Client: Which surface of the target does this binder cover?

Consultant: A largely nonpolar patch of helices and loops, edged with charged residues, on a bacterial co-chaperone DjlA N-terminal domain-containing protein. Every structure and binding effect here is computed, not measured.

Client: The target sequence is: MTDIQFSTDDEIDNAIRAVLCAAFCAEDAEELRRVVRLRLPSAPTPVQIVDAVCAELRWRGRLEFEEQRRLQAAQVLAAFFDLPTSEREAISLMGAV

The starting design, a 78-residue helical minibinder, is: MSIREFIRRAAALIRRSSGASDQLRRLLKLLLRISISILRERIEAAARRGDTSPRARRRRIIYEAHIRELERLVRRLE

Co-folded model of the target and the binder:
Amino acid sequence: MTDIQFSTDDEIDNAIRAVLCAAFCAEDAEELRRVVRLRLPSAPTPVQIVDAVCAELRWRGRLEFEEQRRLQAAQVLAAFFDLPTSEREAISLMGAV
Amino acid sequence: MSIREFIRRAAALIRRSSGASDQLRRLLKLLLRISISILRERIEAAARRGDTSPRARRRRIIYEAHIRELERLVRRLE
Repeated sequence: MTDIQFSTDDEIDNAIRAVLCAAFCAEDAEELRRVVRLRLPSAPTPVQIVDAVCAELRWRGRLEFEEQRRLQAAQVLAAFFDLPTSEREAISLMGAV
Repeated sequence: MSIREFIRRAAALIRRSSGASDQLRRLLKLLLRISISILRERIEAAARRGDTSPRARRRRIIYEAHIRELERLVRRLE
């Protein structure tokens, strides 16, 4: 776990996008990101982000093999927070519509 | 966003990442491998359902082509 404090909504948004990329949610990714953000407190933890994405995908019937997807999402978030700050915005290019 | 658009964006990002950190390369490889895993799981699920329709066959061919493209991108990051 990291003690990362998100200083902007942009950082939280990119973390959600990284998890959505890991869940291979190509369709409506920005709508999903927006809805997921509503499930989260103002300073969410990485676990809270994974839980919120999984909850939304489960509600929509789009969550397959939940245990494996959760493991992969945690790996992706850990790798995302390992990035230099200047590179974190790169993930938005993968998920932007 | 379609699977084809995802692959296009990944390829573009890989080209821009020639001077990228090891951390970004590792993240990109992880995302690509996850995508491959998902497509393989979808092909296997269709096979388990016994779906032999022409539509299912076309979908499998498309997914297999996407897997090959994704594997090529992983190799570019190695």

What does Leu27Arg do in the binder's second helix?

Consultant: It is predicted to be severely damaging. Leu27 rests against the target's Val76, Ala79 and Leu83, and with arginine no reliable binding pose emerges. Burying a charge among those nonpolar side chains is probably too costly.

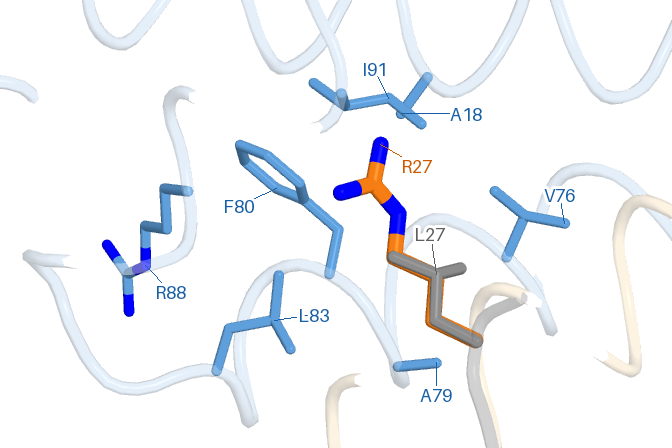
Leu27Arg, overlaid on the earlier design's pose near target Val76, Ala79 and Leu83, with the old side chain gray, the new one orange and target residues blue. The close-ups each come from a single predicted structure, whose polar contacts are dashed; the text counts only contacts that most of the models share.

Client: What about Gln23Ala, Leu24Phe and Leu30Ala together?

Consultant: That candidate ranks far lower, with no dependable pose. In the current lead, Gln23 touches target Asp82 and Leu83, Leu24 touches Leu83 and Glu87, and Leu30 touches Gln75 and Val76. The alanines may remove useful packing, but no single edit can be blamed.

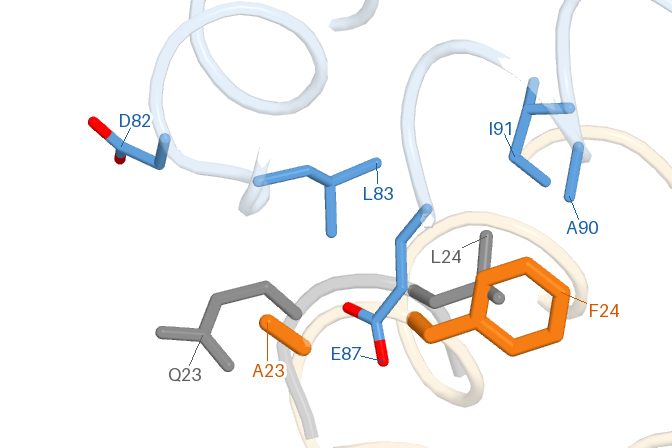
Gln23Ala and Leu24Phe near target Asp82, Leu83 and Glu87.

Client: And Ile38Val, further along that helix?

Consultant: The modelled interaction gets weaker. Ile38 packs against target Phe24, whereas valine, a carbon shorter, only grazes Phe24 and Arg69. Reach seems to matter here.

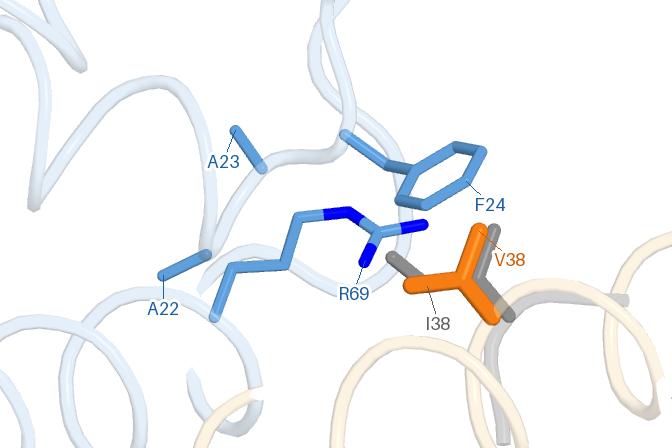
Ile38Val beside target Phe24 and Arg69.

Client: How does Gln23Arg fare alone?

Consultant: It is predicted to be tolerated, with no clear gain. Arginine forms a salt bridge with target Asp82 and a hydrogen bond to its backbone. However, glutamine's contact with target Leu83 goes, as does binder Ser21's with target Pro84, perhaps cancelling the benefit. The starting design remains the current lead.

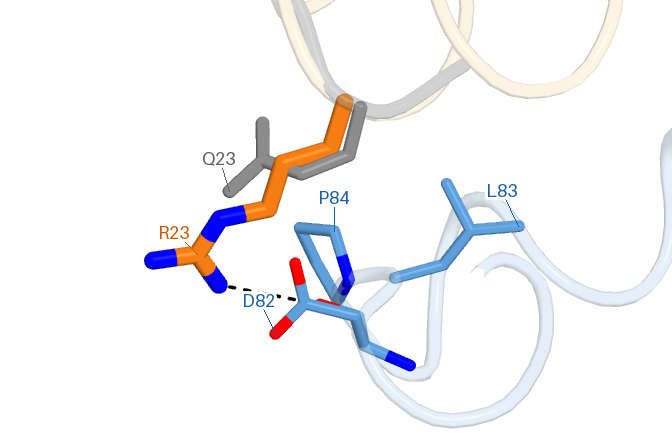
Gln23Arg beside target Asp82, Leu83 and Pro84.

Client: What about Arg16Met, in the first helix?

Consultant: It ranks about level and is not kept. Arg16 only brushes target Leu93, and methionine makes no lasting contact, so little seems to be at stake.

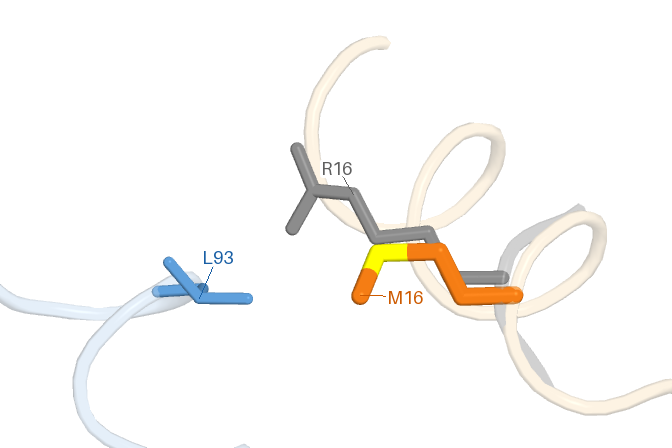
Arg16Met near target Leu93.

Client: And Ile34Met, in the second helix?

Consultant: The modelled interaction gets much weaker. Methionine keeps isoleucine's contacts with target Ala22 and Gln72 and adds Val76, while binder Ser21 loses target Pro84. The contacts alone don't explain such a drop, though the longer side chain may crowd the site.

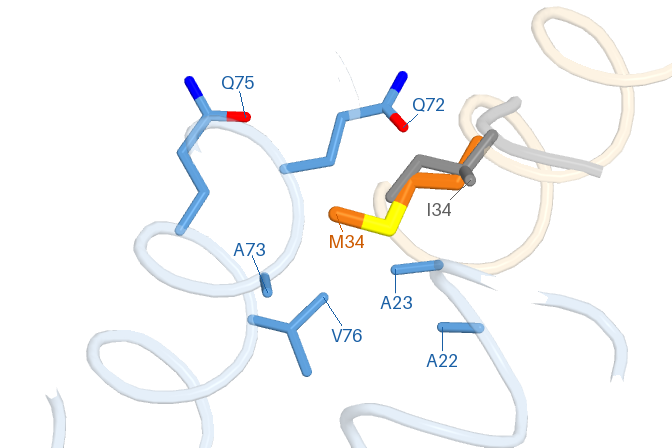
Ile34Met among target Ala22, Gln72 and Val76.

Client: Suppose Ile3Lys, Gln23Arg and Ile34Ala come together?

Consultant: The combination is predicted to be advantageous and becomes the current lead. Lys3 gives up isoleucine's packing on target Phe24, Arg23 pairs with target Asp82, and Ala34 still touches target Ala22 and Gln72. Binder Ser37 gains hydrogen bonds to target Arg69 and Gln72, although Ser21 loses some contact. Alanine may let the helix settle closer, but no edit can be credited individually, and Gln23Arg alone is neutral.

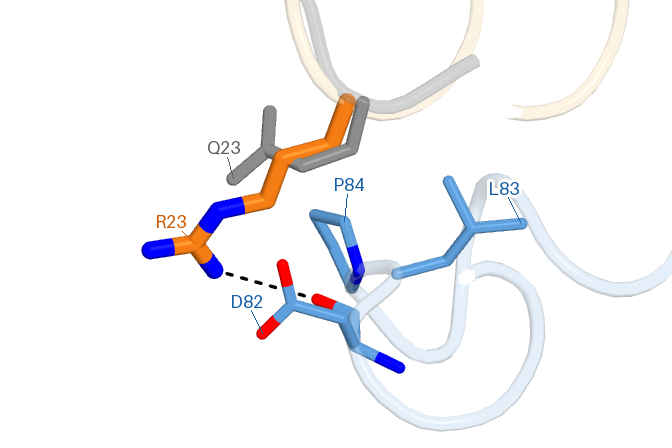
Gln23Arg, one of this candidate's edits, beside target Asp82, Leu83 and Pro84.

Client: From there, what about Arg23Asn, Leu24Tyr and Glu41Ile?

Consultant: That candidate ranks far lower and has no trustworthy pose. Asparagine cannot keep Arg23's salt bridge to target Asp82, tyrosine puts a bulky, polar-tipped ring where Leu24 meets target Leu83, and isoleucine replaces the glutamate lying against target Phe65. Any of these could contribute.

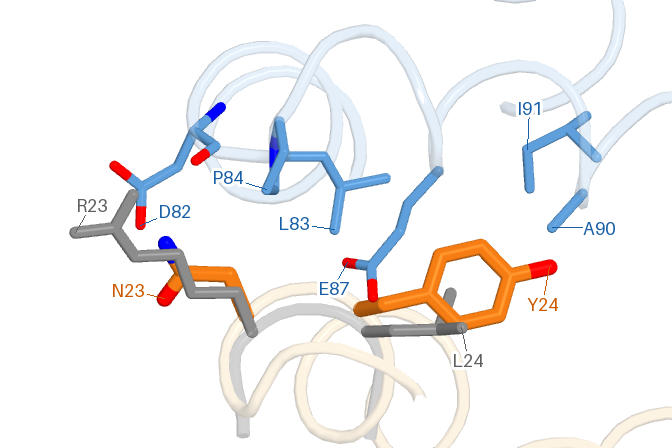
Arg23Asn and Leu24Tyr, overlaid on the earlier design's pose near target Asp82, Leu83 and Glu87.

Client: Does Leu31Ile, midway along the second helix, change anything?

Consultant: The modelled interaction gets stronger, making this the current lead. Leucine touches target Ala22 and Val76; isoleucine keeps Val76 and trades Ala22 for Ala18 and Cys21. Binder Met1 and Arg9 also gain contact with target Gly95. Both side chains are nonpolar and equal in size, so branching nearer the backbone probably fits this hollow better.

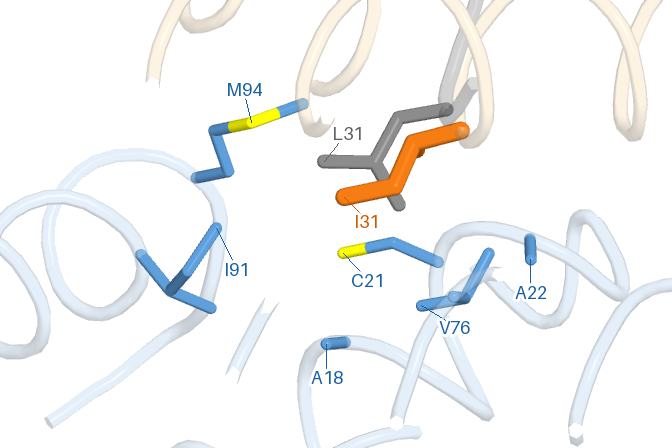
Leu31Ile among target Ala18, Cys21, Ala22 and Val76.

Client: How about Arg26Trp?

Consultant: It is predicted to be very damaging, leaving no reliable pose. Arg26 only skims target Ala79 in the current lead, so lost contacts hardly explain it. The large ring may fit poorly, or the charge may help near target Asp82, its partner in the starting design.

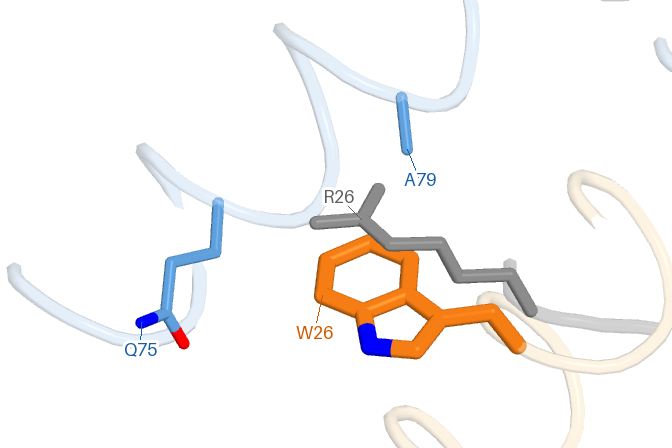
Arg26Trp near target Gln75 and Ala79.

Client: And Leu24Phe by itself?

Consultant: It is predicted to be tolerated but no better, so leucine stays. The ring keeps leucine's contacts with target Leu83 and Ala90 and adds Glu87, while binder Arg9 and Leu13 lose some of theirs. This suggests that phenylalanine alone does not account for the earlier drop alongside the two alanines, although the background differs.

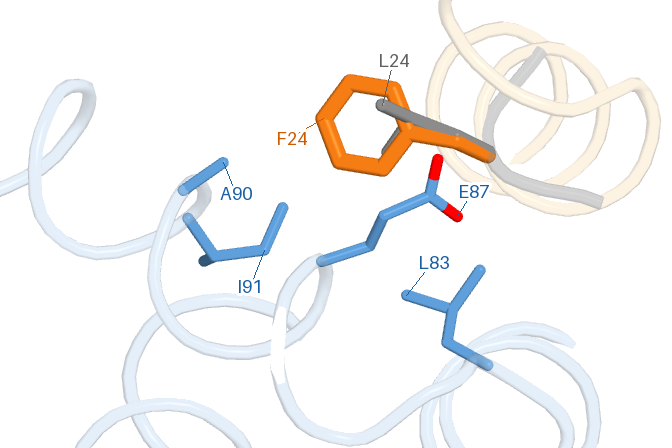
Leu24Phe beside target Leu83, Glu87 and Ala90.

Client: What happens with Leu39His, late in the second helix?

Consultant: It ranks lower. Leu39 packs against target Phe24, but histidine holds no stable contact. Binder Lys3 and Phe6 also lose that ring, though Ile38 gains it. A more polar side chain probably disturbs the nonpolar cluster around it.

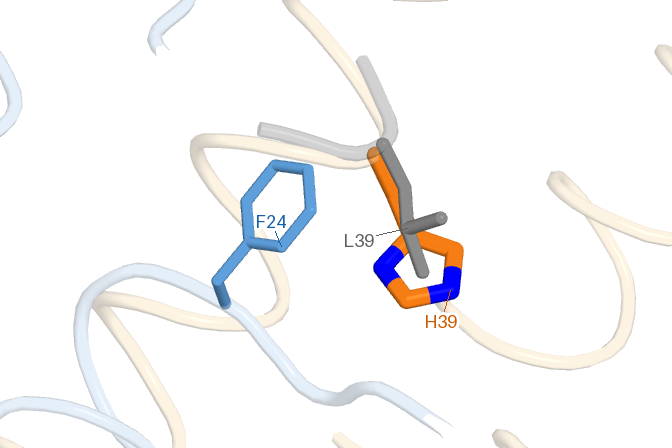
Leu39His near target Phe24.

Client: And Phe6Arg, in the first helix?

Consultant: The modelled interaction gets weaker. Phe6 spans target Cys21, Phe24 and Met94. Arginine retains only Met94, adding a hydrogen bond to its backbone, which apparently cannot replace the ring's broad nonpolar packing.

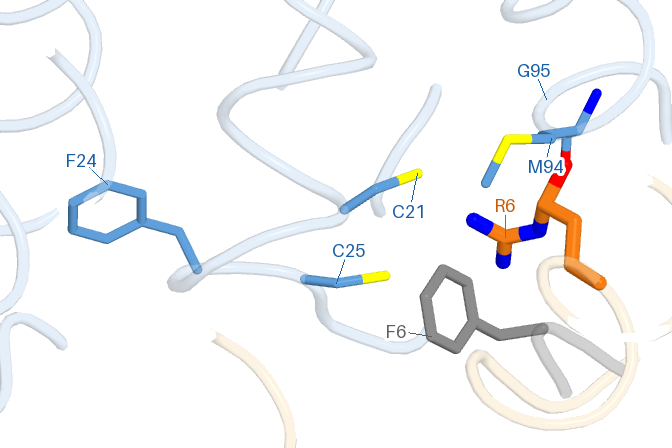
Phe6Arg among target Cys21, Phe24 and Met94.

Client: What about Ile38Gln?

Consultant: It is predicted to be damaging. Ile38 now lies against target Arg69. Glutamine keeps that contact, touches target Phe24 and hydrogen-bonds to the backbone of target Ala23, but binder Lys3 and Phe6 lose their packing on Phe24. Taken with valine, this suggests the site prefers both isoleucine's size and its nonpolar character.

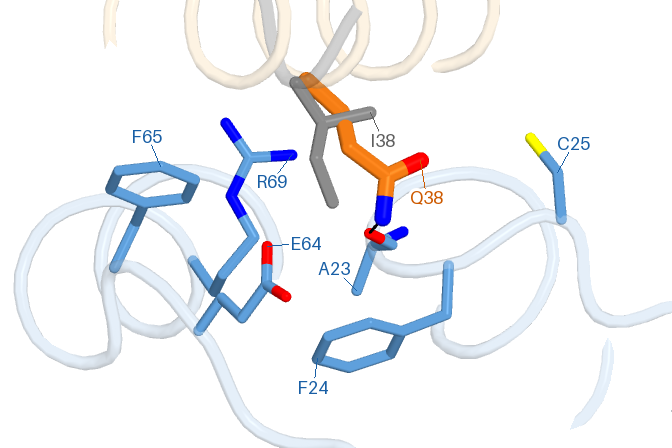
Ile38Gln among target Ala23, Phe24 and Arg69.

Client: How does Ser35Ala do?

Consultant: It ranks higher and becomes the current lead. Serine's hydrogen bond to the backbone of target Cys21 gives way to a backbone-to-backbone bond with target Ala22, and packing on target Phe24 remains. Binder Lys3 also gains target Ala26, and Leu13 gains Leu93. Alanine favors helices and has no hydroxyl to bury, which may suit this close approach.

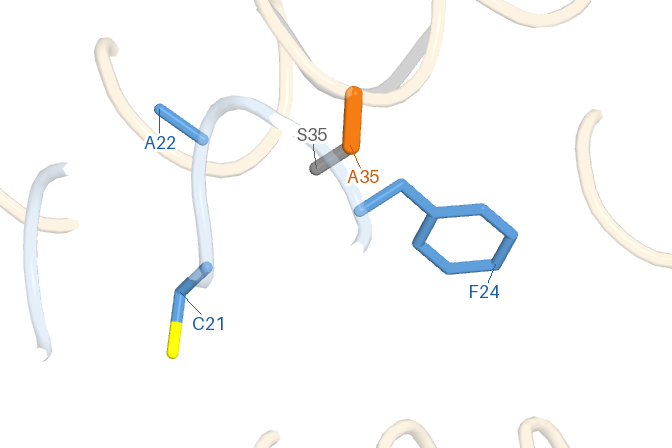
Ser35Ala beside target Cys21, Ala22 and Phe24.

Client: And Ala34Asn, next door?

Consultant: The modelled interaction gets far weaker. Asparagine touches target Ala22 and Gln72 just as alanine does, but binder Ile31 loses target Val76, and Ser37 loses its hydrogen bond to Gln72. As with methionine, crowding is plausible, here with a polar group that is also less suited to a helix.

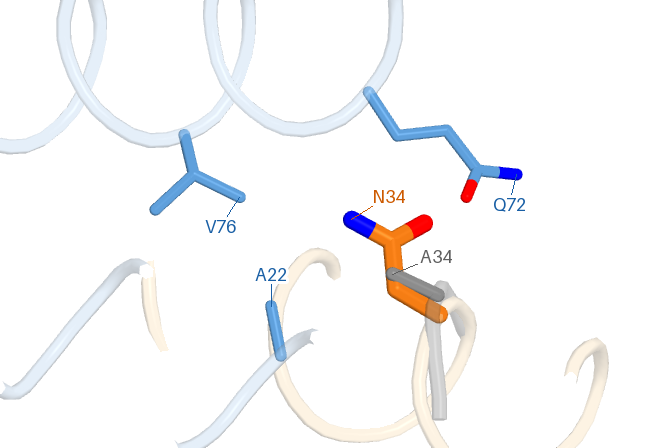
Ala34Asn among target Ala22, Gln72 and Val76.

Client: Which design comes out best overall?

Consultant: The one carrying Ile3Lys, Gln23Arg, Leu31Ile, Ile34Ala and Ser35Ala. It ranks far higher than the start, and its interface is predicted with confidence. Its sequence is: MSKREFIRRAAALIRRSSGASDRLRRLLKLILRAAISILRERIEAAARRGDTSPRARRRRIIYEAHIRELERLVRRLE

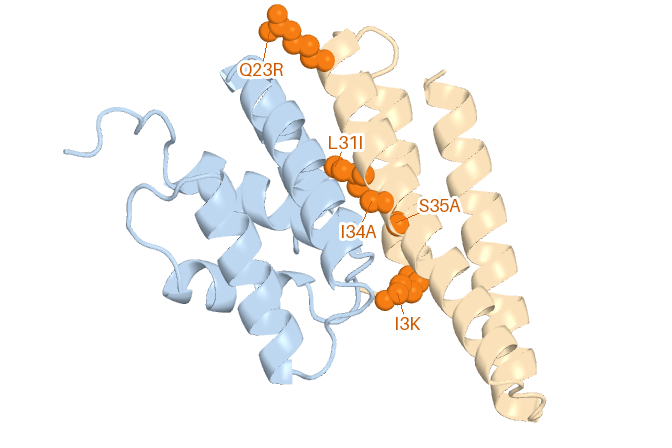
The final complex, with the target pale blue, the binder pale orange and side chains that differ from the start as orange spheres.

Client: So what does this target want from a binder?

Consultant: The predictions favor a nonpolar center, carried mainly by the second helix. That means leucine at binder position 27 against target Val76, Ala79 and Leu83, isoleucine at 31 toward Ala18 and Cys21, and leucine or phenylalanine at 24. Alanine suits 35 and fits at 34, where the helix passes close to target Ala22. Binder Phe6 and Leu39 pack around target Phe24, with Ile38 alongside.

Polar contacts sit around the edge. In the final model, binder Lys3 pairs with target Glu27, Arg23 with Asp82, and Ser37 and Glu41 with Arg69, though none is shown to help on its own.

The predictions argue against arginine at binder positions 6 and 27, histidine at 39, valine or glutamine at 38, methionine or asparagine at 34, and tryptophan at 26. They also give little reason to trade snug nonpolar packing for an extra hydrogen bond.